# Minibinder design against an MmyB-like ligand binding domain

The target is the MmyB-like transcription regulator ligand binding domain-containing protein from Bacillales.

Target sequence: MSPHKESIGSAFQRMLDDLTPNPVYILGRRWDFVAWNDAANEVFSISSASPPHEFNLIWRFFTDPVWKGRFKNFDQKATGMIAEFHTASARYVEDSSFAELIEDLKRISPEFGRLWLQHETPGSLEGFKEVEHPYMGHLEFDHITLQIPNDPDMRVMIYMPLPATRSKLEKYLAK

Starting binder sequence: SQSEVFRELLELKNSDPEEFVKVMERYLDDDIDELRKLLSESDFKVVVFIYEALESGKSVIVVT

The predicted pose of the binder on its target:
């Protein structure tokens, strides 16, 4: 059936919710979206599904042109992102859920397959991000990542909106 | 613009998370008003969130 599902406790979900209007989401060991706040869902449409790996970040970037199109500098960032994902996957060479994702990505995306073989130095995911939103328009963030030492597979992805973007988010979320 | 302290804290969380926790504990226990003066409200919320996440010390992901 499904691979093992990761989740977070309610106290940590409250911490995510308290960061509003800062979008924040959490990636698990396979970079599945484990949890997110409402701001993240409004900006990134995390809850929409894209089978067969509905809640996987890598799957979305390579199979959903609407998702991919939101990120202006995706092509420049994809090499570093895939190199980091490849490094993270090394602990899971015998995990069938990882193997299934990677095989499916290679089959559907020659671009992913090429990047997977490159073995580049992992790039920092942090920094300035530009997102084009269908309703809010142009959004600008400083993106911060956090790894938890006692849960090294977990990645917390925090987006700090620049002032004009913060105003847009506050208005949009209040509706 | 204000955020030499914010940038230093974000660099510290990456290079030495244990020291980041100690620095934040000292601010939150002894000098919280000073930290609030040094950071925007938004930046303050983010570093407190990072501190709380790192300080928890427990696995926060549950496999079902």
């Amino acid at each position: 059936m499904s691979p093992h599902k990761e989740s977070i406790g309610s106290a940590f979900q409250r911490m995510l919710d308290d960061l509003t209007p800062n979008p924040v989401y959490i990636l698990g060991r396979r970079w599945d979206f484990v949890a997110w706040n409402d701001a993240a869902n409004e900006v990134f449409s995390i809850s929409s599904a894209s089978p067969p790996h509905e809640f996987n970040l890598i799957w979305r970037f390579f199979t959903d042109p609407v998702w991919k199109g939101r990120f202006k500098n995706f092509d420049q960032k994809a090499t570093g992102m895939i190199a980091e994902f490849h490094t993270a996957s090394a602990r899971y060479v015998e995990d069938s859920s990882f193997a299934e994702l990677i095989e499916d990505l290679k089959r559907i995306s020659p671009e992913f397959g090429r990047l997977w073989l490159q073995h580049e130095t992992p790039g920092s995911l942090e920094g300035f991000k530009e997102v084009e939103h269908p309703y809010m328009g142009h959004l600008e963030f400083d993106h911060i990542t956090l790894q938890i030492p006692n849960d090294p597979d977990m990645r917390v992805m925090i987006y700090m909106p620049l002032p004009a973007t913060r105003s847009k988010l506050e208005k949009y979320l209040a509706k | 613009s204000q955020s030499e302290v914010f940038r230093e804290l974000l660099e510290l969380k990456n290079s030495d998370p244990e020291e980041f926790v100690k620095v934040m504990e000292r601010y939150l226990d002894d000098d919280i008003d000073e930290l609030r003066k040094l950071l925007s409200e938004s930046d303050f919320k983010v570093v407190v969130f990072i501190y709380e996440a790192l300080e928890s010390g427990k696995s926060v992901i549950v496999v079902t």

All structures and binding outcomes here are computed predictions, not measurements.

## 1. D43N/F49W

Relative to the starting binder, D43N/F49W makes the predicted interaction much weaker. Binder D43 only grazes target M160, but F49, on binder helix 4, sits against the target's hydrophobic M15, L16, L19, V156 and I158. The variant cannot be placed reliably, perhaps because tryptophan overfills this pocket. The starting binder remains the current lead.

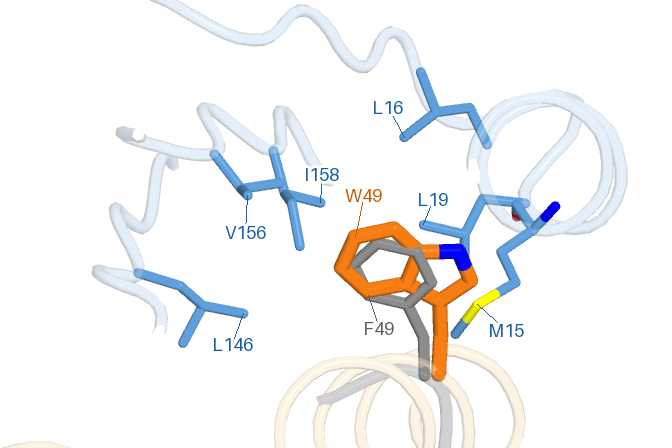
F49W beside target M15, L16, L19, V156 and I158, with the old side chain gray, the new one orange and target residues blue. These views use one predicted model apiece and draw its polar contacts as dashes; the discussion ignores those that don't recur across predictions.

## 2. L54W/T64Q

According to the prediction, L54W/T64Q makes the binder far worse at holding the target. Binder L54 touches target L146, I148 and P149, whereas the bulkier tryptophan reaches only P149. At the binder's C-terminus, Q64 loses the hydrogen bonds that T64 makes with target H4 and K5. Either loss could matter, and both replacements are dropped.

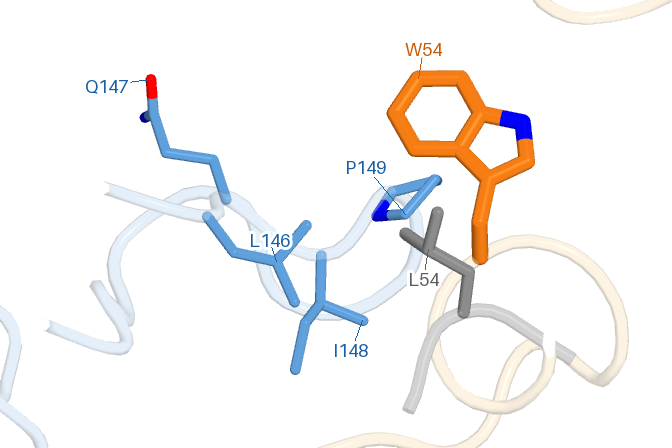
L54W beside target L146, I148 and P149.

## 3. S42A/K45L

As far as predicted binding goes, S42A/K45L is highly detrimental. On binder helix 4, S42 hydrogen-bonds to target R166, and K45 to the backbone of target D18 and T20. Neither new side chain can form such bonds, which may explain why no dependable pose emerges. The current lead stands.

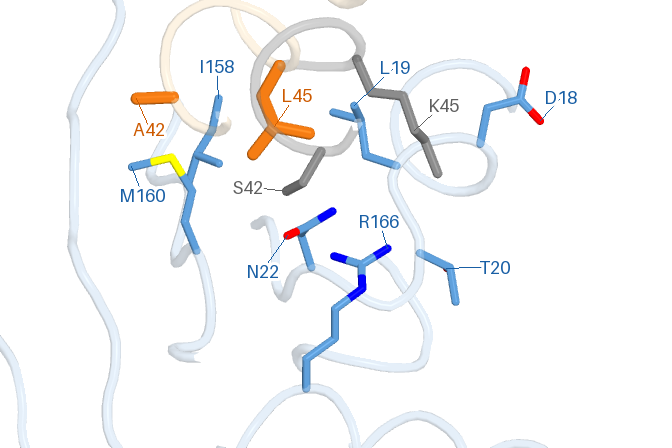
S42A/K45L near target D18, L19, T20 and R166.

## 4. K45Y/F49I/E52D/A53E

Following K45Y/F49I/E52D/A53E, the modelled complex is much less stable. The binder gives up the K45 amine and the F49 ring, shortens the side chain lying on target M15, and puts a charge where A53 meets target F12. Any of these could hurt, and the pose is too uncertain to say which. None is kept.

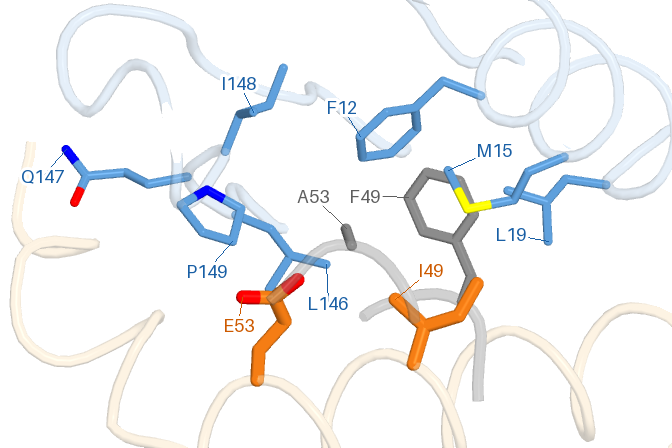
F49I and A53E near target F12, M15 and L19.

## 5. K13A/S42N/L54F/K58S

K13A/S42N/L54F/K58S is predicted to bind far more weakly than the current lead. The binder shifts, with A13 losing the salt bridge to target E126 and N42 only brushing target R166. Binder F54 and S58 make no lasting contact. As with tryptophan, a ring seems to fit position 54 less well than leucine. The set is discarded.

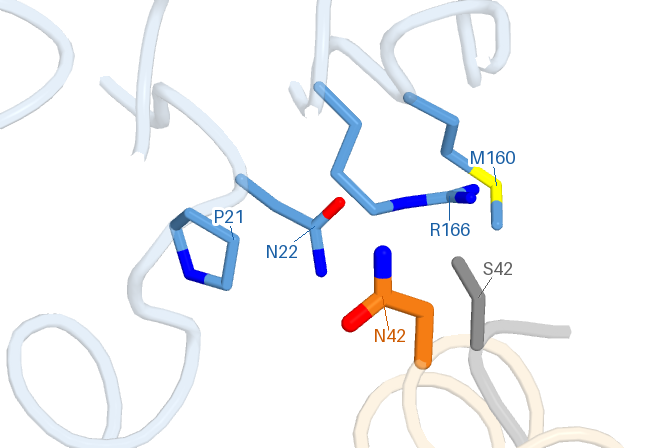
S42N near target P21, N22 and R166.

## 6. V60W/V63T

The V60W/V63T variant is expected to bind more tightly than the current lead. In the binder's loop, V60 touches target F12 and M154. Tryptophan adds target M15, I26 and I148, plus backbone hydrogen bonds to G9 and D151. Binder T63 loses valine's contact with target H4, so the wider hydrophobic coverage at 60 is the likelier cause. This design becomes the current lead.

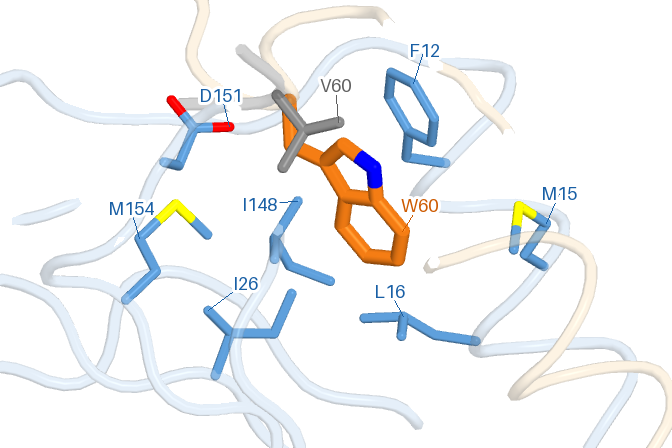
V60W among target F12, M15, I26, I148 and M154.

## 7. F49Y/S56D

Relative to the current lead, F49Y/S56D greatly weakens the predicted interaction. Tyrosine would bring a hydroxyl into the nonpolar pocket around binder F49, and aspartate a charge where binder S56 rests on target F12. Burying either group is probably costly, and no trustworthy pose results. Neither is retained.

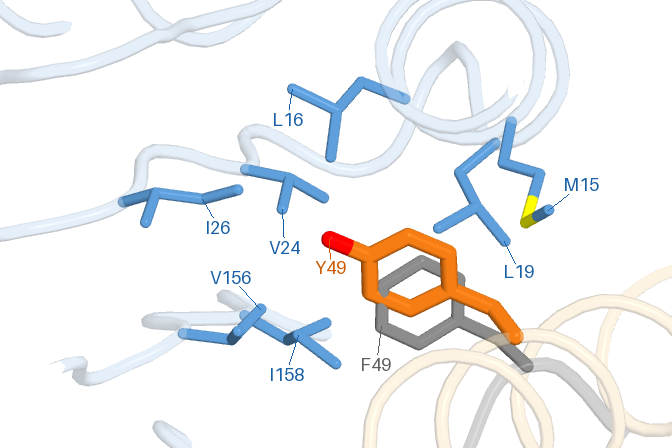
F49Y among target M15, L16, L19, V156 and I158.

## 8. K13N/E41P

According to the prediction, K13N/E41P makes the binder better at holding the target. N13, on binder helix 1, gives up lysine's contacts with target E126, T145 and L146, so the salt bridge appears dispensable. On helix 4, P41 rests against target R166, where glutamate made no stable contact. The pose shifts, and binder S42 gains a backbone hydrogen bond to target N22 and packing against M160. This reseating may explain the gain, and both replacements carry forward.

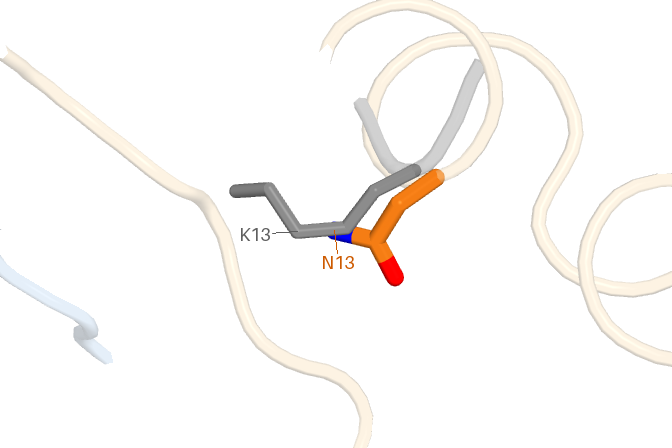
K13N, with the old binder laid onto the new pose and no target residue close enough to draw.

## 9. L10Y/E52I

For predicted binding, L10Y/E52I is strongly detrimental. Binder L10 now only skims target I144, while E52 lies against target M15. The variant has no reliable pose, and these modest contacts do not explain why. The current lead is unchanged.

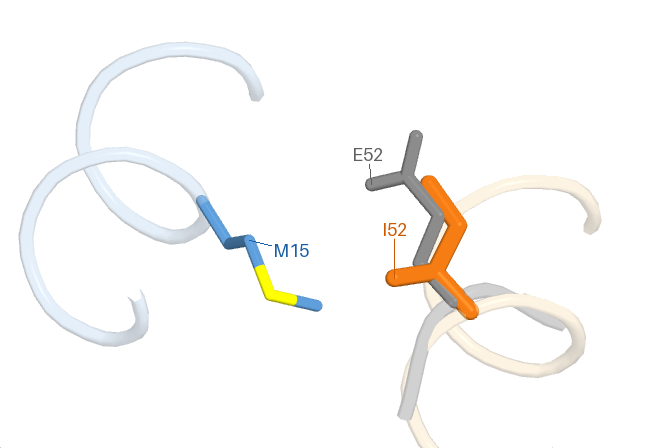
E52I beside target M15.

## 10. K58L/W60V

Following K58L/W60V, the modelled complex is more stable. Binder W60, by now lying across target L146, Q147, I148, M154 and V156, returns to a valine that touches only L146. Nearby, binder L58 covers target F12 and I148, where lysine made no consistent contact. Binder T63 also gains a hydrogen bond to the backbone of target T145 and packing on Q147. The smaller residue at 60 may let the binder's strand settle closer. This design takes over as the current lead.

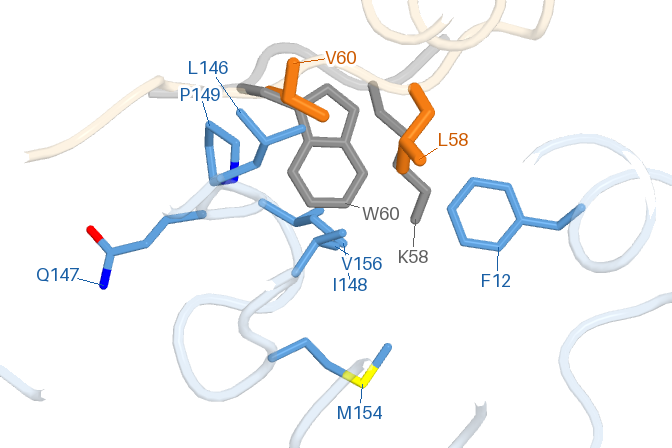
K58L/W60V near target F12, L146, I148 and M154.

## 11. S15E/A53L/S59E/T63I

S15E/A53L/S59E/T63I gives stronger predicted binding than the current lead. Binder L53 reaches target F12 and M15, where alanine only grazed M15. Binder E59 adds a backbone hydrogen bond to target N150, while E15, like the serine before it, makes no lasting contact. Binder I63 keeps the backbone pairing with target T145 and trades threonine's extra hydrogen bond for packing on that residue. Added nonpolar contact plausibly helps, though no replacement is isolated. All four are kept.

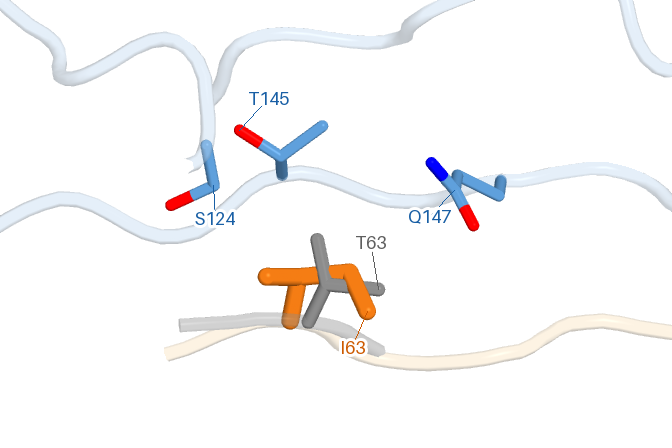
T63I beside target T145 and Q147.

## 12. L53F/I63V

The L53F/I63V variant is expected to bind less tightly than the current lead. Binder V63 keeps isoleucine's partners, but F53 exchanges target F12 for I148. Binder residues 58–60 lose contacts with target I148, N150 and L146, suggesting that the ring crowds this loop. The pair is dropped.

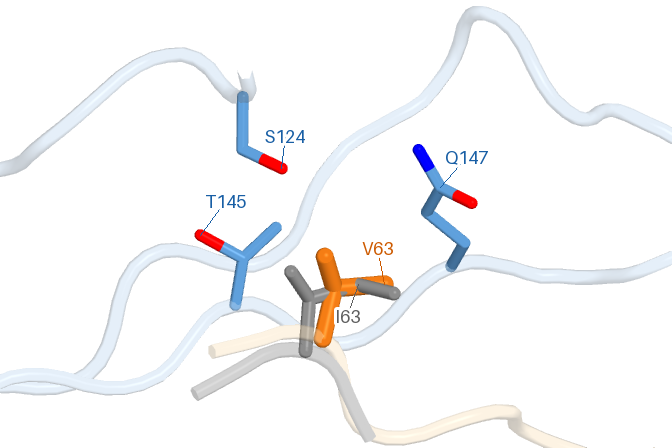
I63V beside target T145 and Q147.

## 13. L10Y/V60N

Relative to the current lead, L10Y/V60N makes the predicted interaction far weaker. Binder Y10 gains hydrogen bonds to target E126 and the T145 backbone, but polar N60 leaves target L146. The pose shifts, and binder S42 loses contacts with target N22 and M160. Both designs containing Y10 fare badly, so asparagine cannot be singled out. Neither replacement stays.

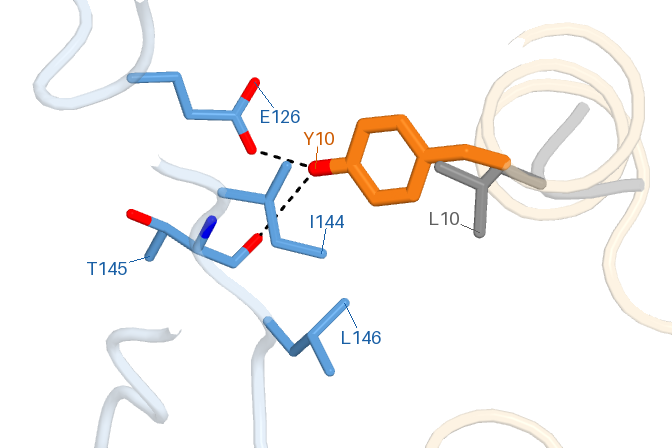
L10Y near target E126, I144 and T145.

## 14. L58R/E59R

According to the prediction, L58R/E59R leaves the binder no better or worse at holding the target. Binder R58 still lies on target I148, though no longer on N150. R59 preserves the contact with target P149 and the backbone hydrogen bond to N150, neither of which requires a particular charge. The current lead stays.

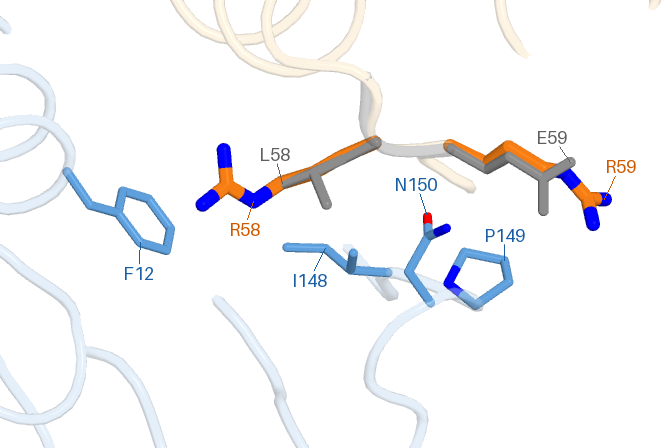
L58R/E59R near target I148, P149 and N150.

## 15. L10M/F49V/L58Y/V62Y

As far as predicted binding goes, L10M/F49V/L58Y/V62Y is very detrimental. Binder V49 retains target M15 and L19 but loses L16, L146, V156 and I158, and this underfilled pocket is the likeliest cause. Binder M10 loses a faint contact with target I144, Y58 swaps target N150 for F12, and Y62 keeps valine's partners. None carries forward.

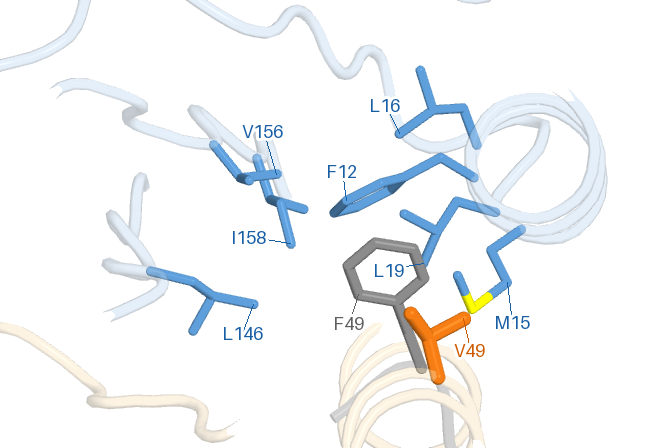
F49V among target M15, L16, L19, L146, V156 and I158.

## 16. L10A/S42G

Following L10A/S42G, the modelled complex is far less stable. Binder G42 keeps the backbone hydrogen bond to target N22 but loses serine's other bonds to N22 and R166 and its packing on M160. Binder K45 also lets go of target D18. The missing hydroxyl probably matters, although binder A10 loses the light contact with target I144 as well. Both replacements are dropped.

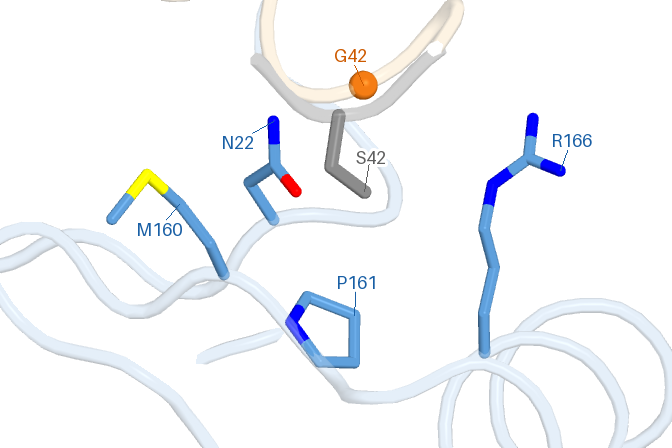
S42G near target N22, M160 and R166.

## Overall best design

Design 11 is the best, with far stronger predicted binding than the starting binder. Its net replacements are K13N/S15E/E41P/A53L/K58L/S59E/V63I.

Final binder sequence: SQSEVFRELLELNNEDPEEFVKVMERYLDDDIDELRKLLSPSDFKVVVFIYELLESGLEVIVIT

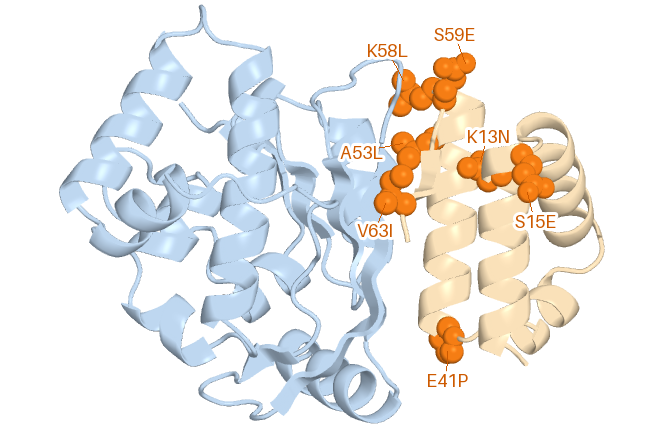
The final complex, with the target pale blue, the binder pale orange and side chains that differ from the start as orange spheres.

## What this target wants

The predictions favor a hydrophobic core on binder helix 4, centered on F49 in the pocket formed by target M15, L16, L19, L146, V156 and I158. Around it, binder V46 covers target I158 and M160, I50 covers L146, and L53 covers F12 and M15. They also favor two polar anchors: a small hydroxyl at binder 42 for target N22 and R166, and lysine at 45 for the target backbone at D18 and T20.

Binder I61 and I63 pair backbone to backbone with target Q147 and T145, while nonpolar V60 and V62 cover target L146. Binder positions 58 and 59 tolerate arginine, and the salt bridge from position 13 appears unnecessary.

The predictions argue against replacing binder S42, K45 or F49, adding rings at 53 or 54, placing acids against target F12, or putting asparagine at 60. Designs that replace binder L10 also fare badly, despite its light contact. Because every replacement comes paired with others, these preferences remain inferences.